Designing a nanobody against a Haloprofundus DUF7344 domain-containing protein

Target sequence: MTHDDTRTTEAIPPRVQLNGVFVTLASTTRRWLLLDLIERSPREERTVSEELAAVWGVDRGRVQTQLRHVHLPKLVAAGYVQWDETTGEIRRGPALSEVEPVLQLLDDNADSLPGRWP

Starting nanobody (VHH): QVQLAESGGGLVQPGGSLRLSCSASGGNYRFGYWGWYRQAPGKQRELVASIYRVLGGATNYADSVKGRFTISRDNVEKRVYLEMNNLKPEDTAVYYCNARRFSTDYWGQGTQVTVSS

Predicted starting complex, target first:
């Protein structure tokens, strides 16, 4: 017997599923970027790479490579980010508002989290 | 409930300096954005300087204050500062602290800065 769609799908659309949210948030880079986009959009990819590199004290080129090939594709696939690969423009995606309550819950309780937040 | 409190305003002669401070109390202190705004009588409130939590504390300044004013923040104490140097009579205004958390803005009650001979 397959799962009943009325019990599983109607209550939680795929892009709002909690497992997917936590997979997306399992990266410090993605948490910082989503927090940034909530406050200001659009952003420019090179500028974001420079700022992230400064925050972590690492090479900008390495950050930009990871951003372009790992993080932005994941965020775009989840609908949290819209990214124009040609211009380097990064904007809020249509689903960003759905992850915002989770980010706010974690941010409100950051002192109870293990390690550093975000 | 988050409350913002400004301090450091006052009367100063042209060419003088002041340091404004703003602190947050009564709630969640993790703001993504801090801003200083000012409003002179009969004019609209205008952005003076802003600073973001993310990405190295990126800053922005109004053209009229660039090079004279510096915004900074203290993440440990949940404070933001505005260092104002080479003050001019046109800087006379009530200065307001603004902090933003997600989609919510918080405002202080303002501190008067008067630059007069």
């Amino acid at each position: 017997m397959t799962h009943d769609d009325t019990r599983t799908t109607e209550a939680i659309p795929p892009r709002v599923q909690l497992n997917g949210v936590f997979v997306t948030l399992a990266s410090t880079t993605r948490r910082w970027l989503l927090l940034d986009l909530i406050e200001r959009s659009p952003r420019e990819e090179r500028t974001v790479s420079e700022e992230l590199a400064a925050v972590w004290g690492v090479d900008r080129g390495r950050v930009q490579t990871q951003l372009r090939h790992v993080h932005l594709p994941k965020l775009v696939a989840a609908g949290y980010v819209q990214w124009d690969e040609t211009t380097g423009e990064i904007r809020r995606g249509p689903a960003l508002s759905e992850v915002e309550p989770v980010l706010q819950l974690l941010d409100d309780n950051a002192d109870s989290l293990p390690g550093r937040w975000p | 409930q988050v409350q913002l409190a400004e301090s450091g305003g006052g009367l100063v002669q042209p060419g003088g300096s002041l340091r404004l401070s703003c602190s947050a109390s009564g709630g969640n202190y993790r703001f993504g954005y801090w801003g200083w705004y000012r409003q002179a009588p009969g004019k609209q409130r205008e952005l003076v300087a802003s600073i973001y939590r993310v990405l190295g504390g990126a800053t922005n300044y109004a053209d009229s204050v660039k090079g004279r004013f510096t915004i900074s923040r203290d993440n440990v104490e949940k404070r933001v500062y505005l260092e104002m140097n080479n003050l001019k009579p046109e800087d006379t205004a009530v200065y307001y602290c603004n902090a933003r958390r997600f989609s919510t803005d918080y405002w202080g009650q303002g501190t008067q800065v008067t630059v007069s001979s």

The site in question was a mostly helical surface of the target. It offered hydrophobic side chains (Trp32, Leu35, Ile38, Leu52, Val55, Leu103) among many acidic ones (Asp36, Glu39, Glu51, Glu100, Asp107, Asp108), along with Gln104 and a loop residue, Arg40.

All structures here were generated by modeling, and all effects on binding were predicted from them rather than measured. Numbering runs sequentially along each chain and follows no antibody scheme. Each step was made on the best design up to that point, which I call the working design. At first that was the starting nanobody, which could not be placed reliably on the target.

1. When binder arginine 53 to lysine (CDR2) and phenylalanine 102 to leucine (CDR3) were modeled together, the predicted complex was destabilized. Lysine kept the positive charge and leucine kept the hydrophobicity, but a guanidinium group and an aromatic ring were lost. Neither design had a dependable pose, so contacts could not explain the drop. The starting sequence remained the working design.

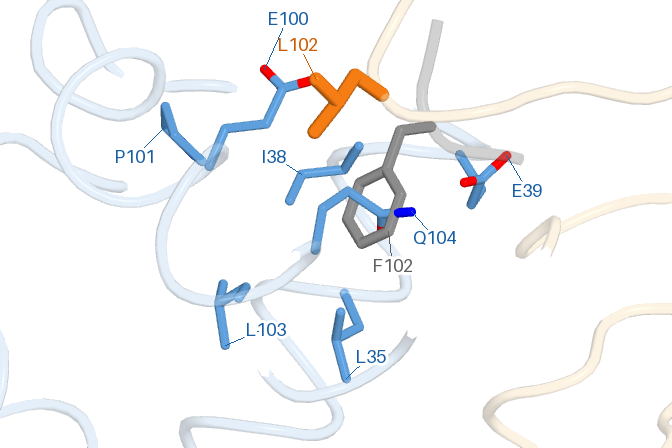
Binder phenylalanine 102 to leucine, with the old side chain in gray, the new one in orange, and target residues including Leu35, Ile38 and Leu103 in blue. Each close-up shows one of several predicted models, with close polar atoms joined by dashes; the description keeps to bonds found in a majority of the models.

2. Glycine 32 to tryptophan in CDR1, with arginine 100 to glutamine in CDR3, gave a predicted loss of affinity. The pair added a very bulky ring and removed a positive charge. Either might have mattered on this acidic target, but the binding geometry stayed unresolved, and both substitutions were dropped.

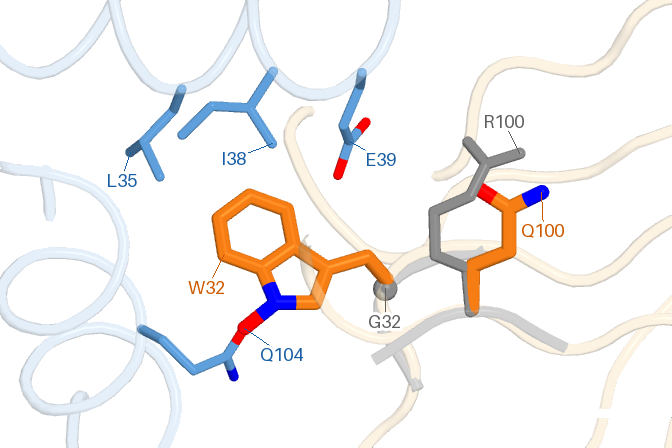
Binder glycine 32 to tryptophan and arginine 100 to glutamine near target Leu35, Ile38, Glu39 and Gln104, with the old binder overlaid on the variant's pose.

3. Taken alone, phenylalanine 102 to aspartate in CDR3 was predicted to bind less tightly than the working design, and it was not kept. Trading a hydrophobic ring for a carboxylate plausibly suited an acid-rich surface poorly, though there were still no trustworthy contacts to check that against.

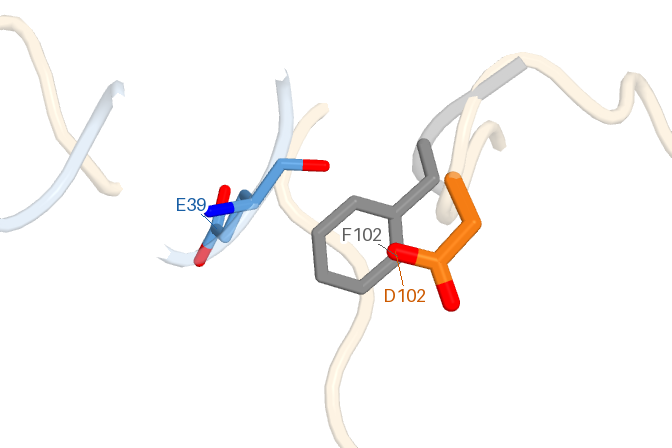
Binder phenylalanine 102 to aspartate with target Glu39, the old binder superimposed on the variant's pose.

4. With glycine 32 to leucine in CDR1, predicted affinity rose above that of the working design. The nanobody now took a defined position, with its Leu32 resting against target Glu39. Glycine has no side chain to offer, so leucine may have supplied missing packing, restrained a flexible loop, or both. The earlier tryptophan at this position had come with a second substitution, so it did not establish a size limit. Leu32 was carried forward.

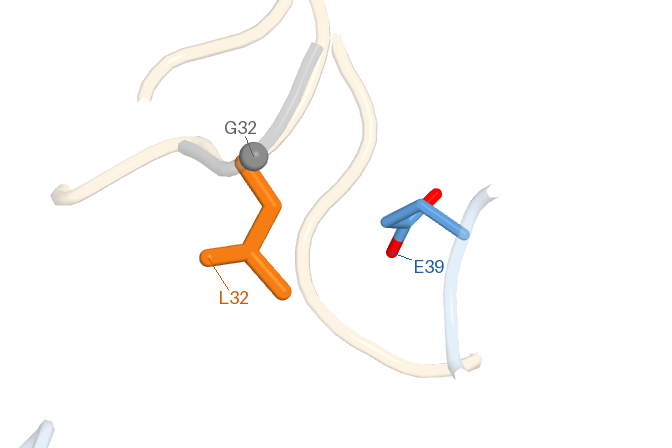
Binder glycine 32 to leucine beside target Glu39.

5. After valine 54 to proline in CDR2, modeled engagement with the target faded. The valine had lain against target Leu35 and Asp36, whereas the proline variant had no clear docking position. Proline restricts the backbone and lacks an amide hydrogen, so it may have bent the loop away from a useful shape. Valine stayed.

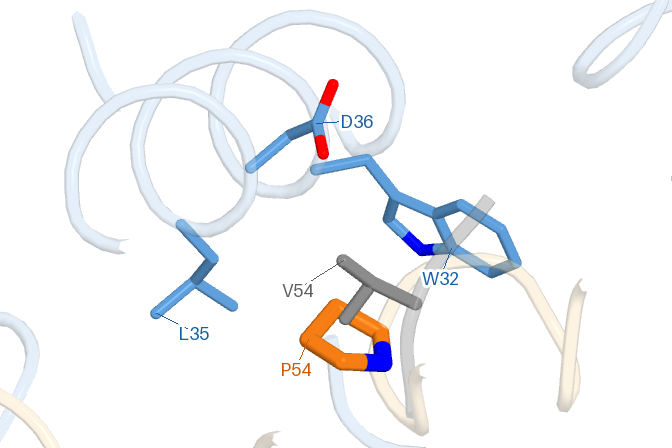
Binder valine 54 to proline with target Trp32, Leu35 and Asp36.

6. Modeling tyrosine 52 to phenylalanine in CDR2 with phenylalanine 102 to leucine in CDR3 destabilized the predicted complex. Binder Tyr52 had contacted target Glu39 and Arg40, while binder Phe102 had nestled among target Leu35, Ile38, Glu100, Leu103, Gln104 and Asp107. The variant lost its defined pose and was discarded. Leucine may have filled that pocket less well than a ring, consistent with step 1, but neither step tested it alone.

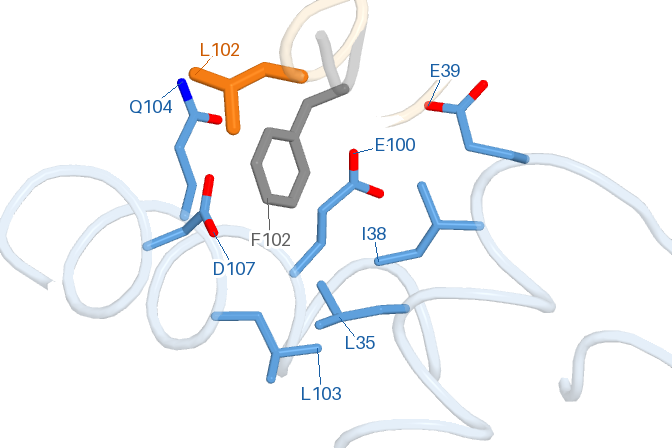
Binder phenylalanine 102 to leucine among target residues including Leu35, Ile38 and Leu103, with the variant overlaid on the earlier pose.

7. Binder phenylalanine 102 to histidine brought a predicted affinity loss. The phenyl ring's contacts with target Leu35, Ile38 and Leu103 gave way to an uncertain placement. Histidine is aromatic too, but smaller and more polar, so this single substitution suggested that the pocket needed hydrophobic bulk. Phe102 was retained.

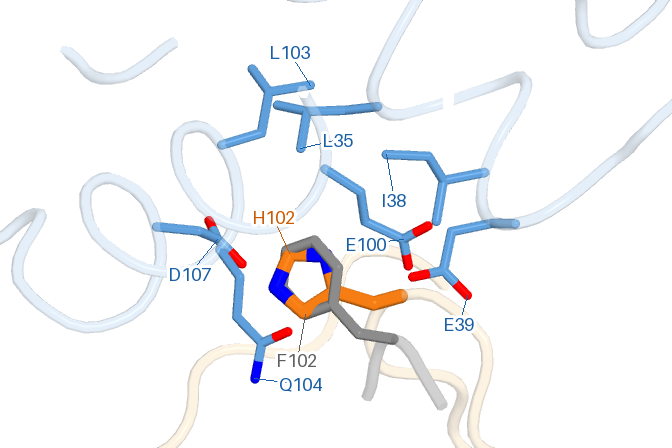
Binder phenylalanine 102 to histidine with target residues including Leu35, Ile38, Leu103 and Gln104.

8. On its own, alanine 58 to aspartate in CDR2 was expected to bind more weakly than the working design. The alanine had only grazed target Arg40 and Glu51, and the variant could not be positioned with confidence. An aspartate could in principle pair with the arginine, but repulsion from the glutamate or the cost of shedding water may have outweighed that. Alanine stayed.

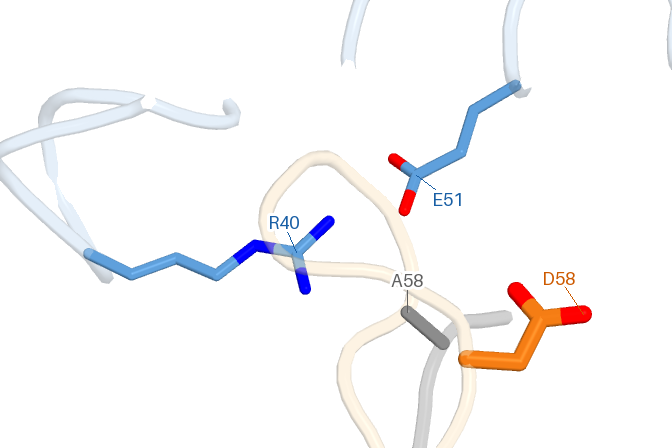
Binder alanine 58 to aspartate near target Arg40 and Glu51, with the variant placed on the earlier pose.

9. With leucine 55 to tyrosine and glycine 56 to arginine, both in CDR2, predicted affinity climbed above the working design's. Tyr55 kept the leucine's contacts with target Trp32, Asp36, Glu51 and Leu52 and added a hydrogen bond to Asp36. Arg56 packed against target Trp32 and Val55, which glycine had only brushed, although its charge came close to target Arg116. Elsewhere, binder Arg100 exchanged its salt bridge with target Glu39 for a hydrogen bond to that residue's backbone. Fuller coverage of the Trp32 patch probably helped, but the credit could not be divided. Both substitutions joined the working design.

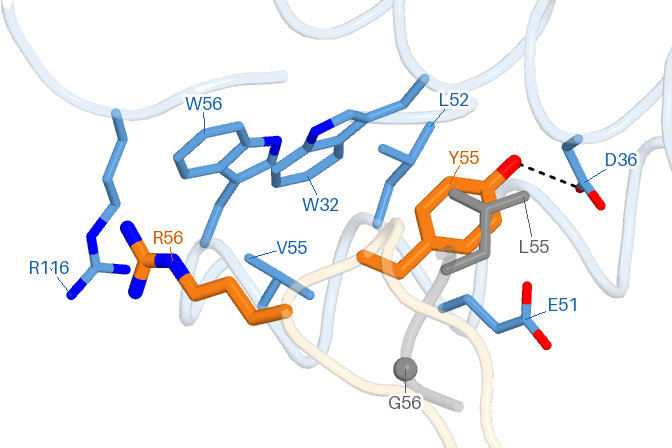
Binder leucine 55 to tyrosine and glycine 56 to arginine with target residues including Trp32, Asp36, Val55 and Arg116.

10. When binder phenylalanine 102 to histidine was tried on this new background, predicted engagement fell sharply. Phe102 had occupied the same pocket as before, with a hydrogen bond from its backbone to target Glu39, and histidine again left no reliable pose. The CDR2 changes apparently could not compensate for a more polar ring here, so the substitution was rejected.

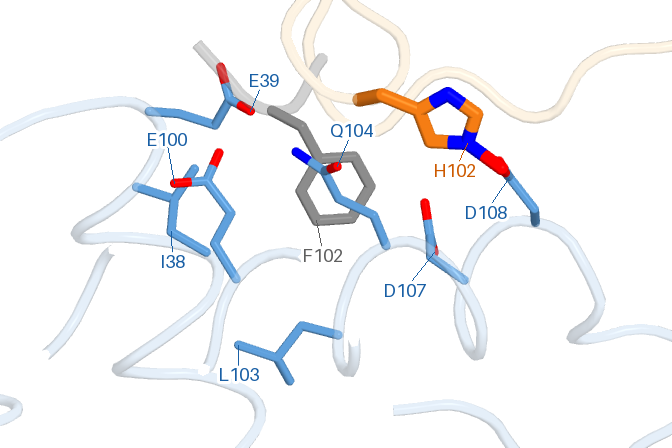
Binder phenylalanine 102 to histidine with target residues including Ile38, Glu39, Leu103 and Asp107.

11. When arginine 30 to leucine (CDR1) and arginine 53 to lysine (CDR2) were modeled, the predicted complex was strongly destabilized. Both arginines had formed salt bridges with target Asp107, and Arg30 had also hydrogen-bonded to its backbone. The variant docked differently, with Leu30 against target Glu39, and Lys53 paired with target Glu100 but close to the positive charge of target Arg92. Losing the grip on Asp107 may have let the nanobody shift to a poorer arrangement. Both arginines were kept.

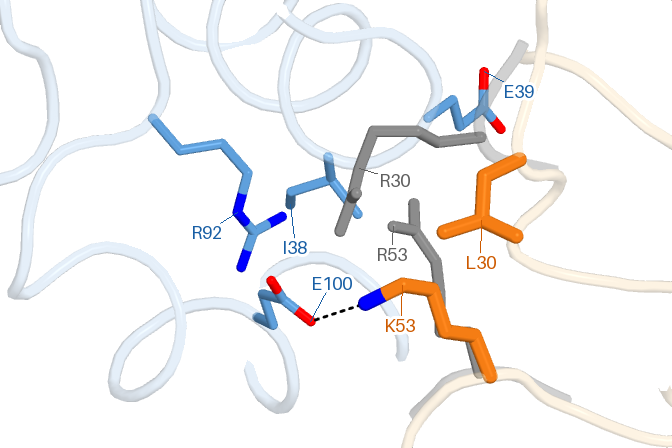
Binder arginine 30 to leucine and arginine 53 to lysine with target Ile38, Glu39, Arg92 and Glu100, the old binder overlaid on the new pose.

12. Tyrosine 55 to asparagine plus arginine 56 to tryptophan, in CDR2, produced a large predicted loss of affinity. The original pair had covered target Trp32, Leu52 and Val55, with the tyrosine hydrogen-bonded to Asp36, while the variant found no settled position. Asparagine may have been too small and polar, or tryptophan too bulky beside it. Neither was adopted.

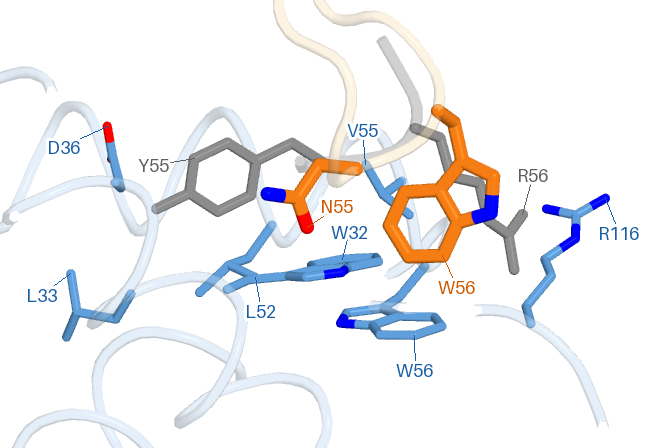
Binder tyrosine 55 to asparagine and arginine 56 to tryptophan, superimposed on the earlier pose, near target residues including Trp32, Asp36, Leu52 and Val55.

13. Taken together, valine 54 to isoleucine (CDR2) and phenylalanine 102 to tyrosine (CDR3) were predicted to bind less tightly than the working design. Ile54 kept target Trp32 and Leu35 and also reached Asp36. Tyr102 preserved the pocket contacts and added a hydrogen bond to the backbone of target Leu103, and binder Arg30 gained contact with target Ala110. However, binder Arg100 lost its hydrogen bond to target Glu39, and binder Arg101 its salt bridge with target Asp107. Those losses, or the cost of burying a hydroxyl, may have outweighed the added contacts. The pair was dropped.

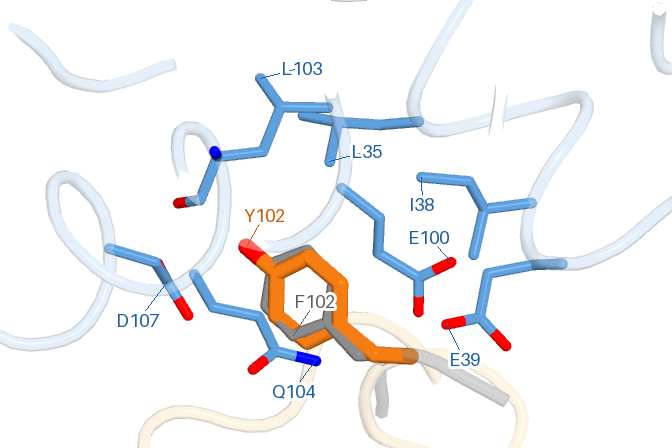
Binder phenylalanine 102 to tyrosine with target residues including Leu35, Ile38, Glu39 and Leu103.

14. With tyrosine 52 to histidine and tyrosine 55 to leucine in CDR2, predicted affinity sank far below the working design's. Tyr52 had packed against and hydrogen-bonded to target Arg40, and Tyr55 had done likewise with target Asp36. The variant had no dependable pose and was set aside. Since Leu55 had supported a defined pose after step 4, I would suspect the histidine, but this pair did not isolate it.

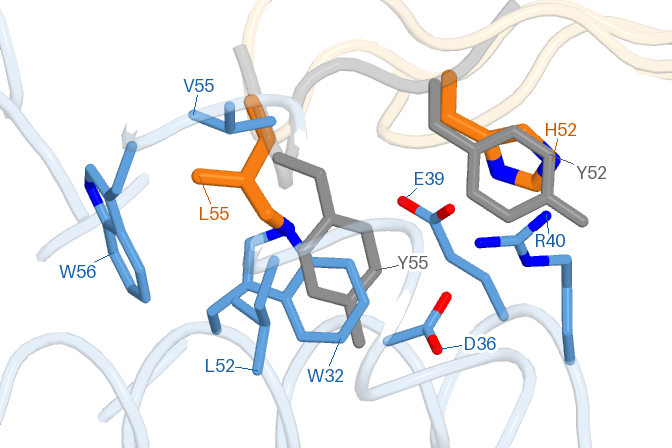
Binder tyrosine 55 to leucine and tyrosine 52 to histidine with target residues including Trp32, Asp36, Glu39 and Arg40.

15. With tyrosine 55 to phenylalanine (CDR2) and arginine 101 to tyrosine (CDR3), predicted engagement strengthened. Phe55 gave up the hydrogen bond to target Asp36 but still packed against Trp32, Asp36, Glu51 and Leu52. Binder Arg101 had formed salt bridges with target Asp107 and Asp108, whereas Tyr101 hydrogen-bonded to both and lay against them and Gln104. Binder Tyr33 also gained contact with target Glu39, while binder Arg100 lost its hydrogen bond there. Binder Arg56 no longer touched target Trp32 or sat near the like charge of Arg116. The hydroxyl at position 55 thus looked dispensable, and a ring that both packs and hydrogen-bonds may have served position 101 better than a charge. Their separate effects were unknown, and both were carried forward.

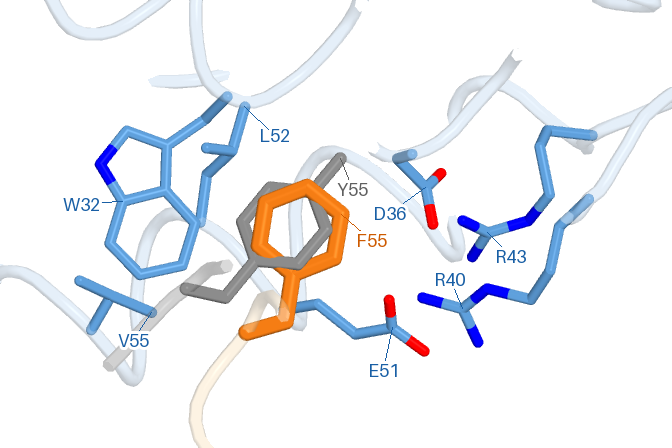
Binder tyrosine 55 to phenylalanine with target residues including Trp32, Asp36, Glu51 and Leu52.

16. Modeling phenylalanine 55 to aspartate (CDR2) with arginine 100 to histidine (CDR3) greatly destabilized the predicted complex. Phe55 had covered the target's Trp32 patch and Arg100 had leaned on target Glu39, but the variant's placement was uncertain. In the old pose, aspartate would have brought a negative charge near target Asp36 and Glu51, while histidine would have removed most of a positive one near Glu39. Either could have hurt, and neither was kept.

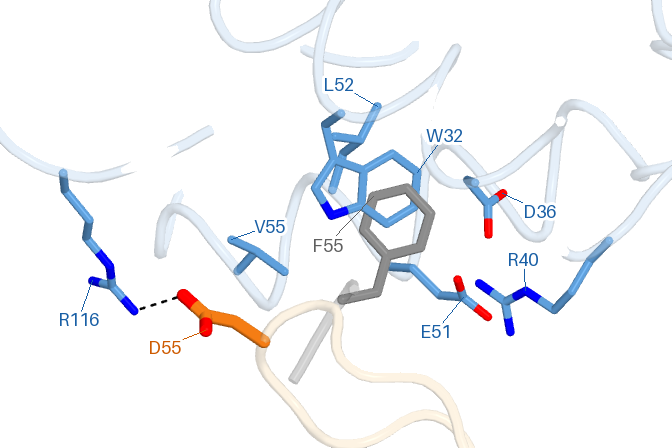
Binder phenylalanine 55 to aspartate with target residues including Trp32, Asp36, Glu51 and Leu52.

17. Tyrosine 52 to asparagine (CDR2) with tyrosine 101 to phenylalanine (CDR3) led to a steep predicted affinity loss. The first removed the ring lying against target Glu39 and Arg40, and the second removed the hydroxyl available to target Asp107 and Asp108. No convincing pose remained to show which mattered more, and both tyrosines stayed.

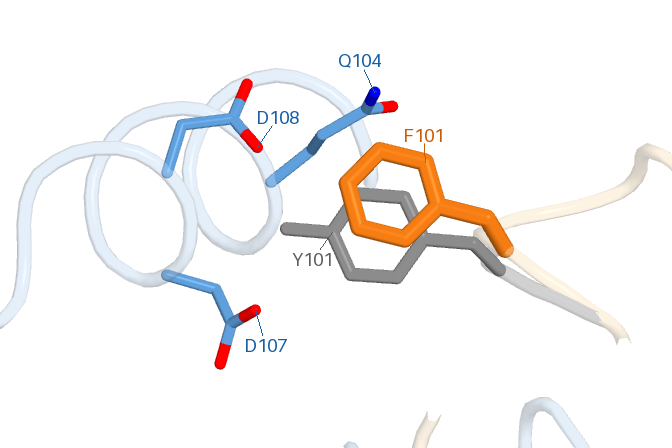
Binder tyrosine 101 to phenylalanine beside target Gln104, Asp107 and Asp108, with the variant overlaid on the earlier pose.

18. As a pair, threonine 104 to serine and aspartate 105 to glutamate in CDR3 were predicted to bind more tightly than the working design. Neither binder position made a persistent contact with the target before or after, so their contacts did not explain the gain. An indirect effect on loop shape was one possibility. Both were kept.

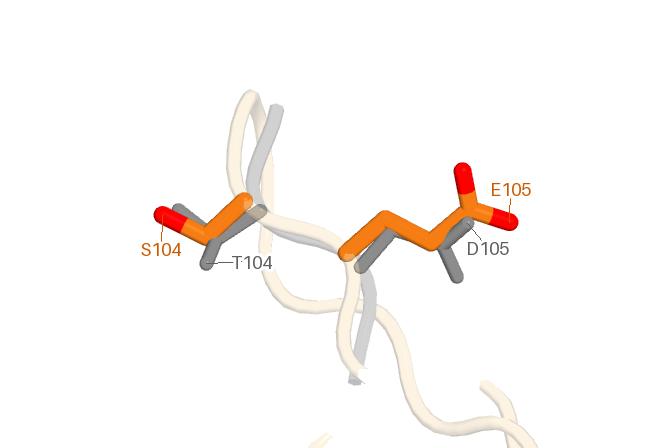
Binder threonine 104 to serine and aspartate 105 to glutamate, with no target residue near enough to be drawn.

The design from step 18 was the best overall. It differed from the start by Leu32, Phe55, Arg56, Tyr101, Ser104 and Glu105, and its predicted binding was far better, although the modeled interface was only moderately certain.

Final nanobody: QVQLAESGGGLVQPGGSLRLSCSASGGNYRFLYWGWYRQAPGKQRELVASIYRVFRGATNYADSVKGRFTISRDNVEKRVYLEMNNLKPEDTAVYYCNARYFSSEYWGQGTQVTVSS

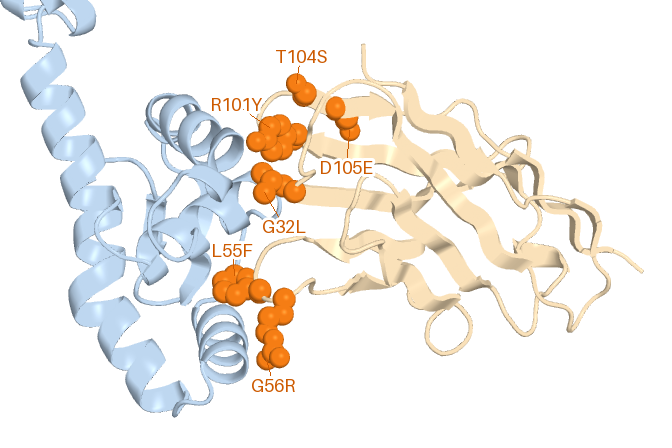
The whole final complex, with the target in pale blue, the binder in pale orange and the side chains changed from the start as orange spheres.

For this target, the predictions favor aromatic rings on the hydrophobic patches, with polar partners for the surrounding acids. The clearest preference is phenylalanine at binder position 102, against target Leu35, Ile38 and Leu103. Histidine and aspartate there each lowered predicted affinity alone, and leucine and tyrosine appeared only in losing pairs. On the target's Trp32 patch, the favored designs carried valine at binder position 54 and phenylalanine or tyrosine at 55. Binder Arg56 arrived in a winning pair but was not among the final contacts.

Around target Glu39 and Arg40, the predictions favor leucine over glycine at binder position 32, the only gain traced to a single substitution. Binder Tyr33 and Tyr52 packed there too, and Arg100 formed a salt bridge with Glu39 in the final model. Near target Asp107 and Asp108, the favored arrangement is arginine at binder positions 30 and 53 and tyrosine at 101, though that evidence comes from paired substitutions.

The predictions argue against proline at binder position 54 and aspartate at 58 or 102, and more tentatively against small polar replacements for the rings at 52 and 55. They also caution against choosing a side chain for an extra hydrogen bond alone, since one variant gained such a bond in the pocket and fared worse, while another gave one up at position 55 and fared better.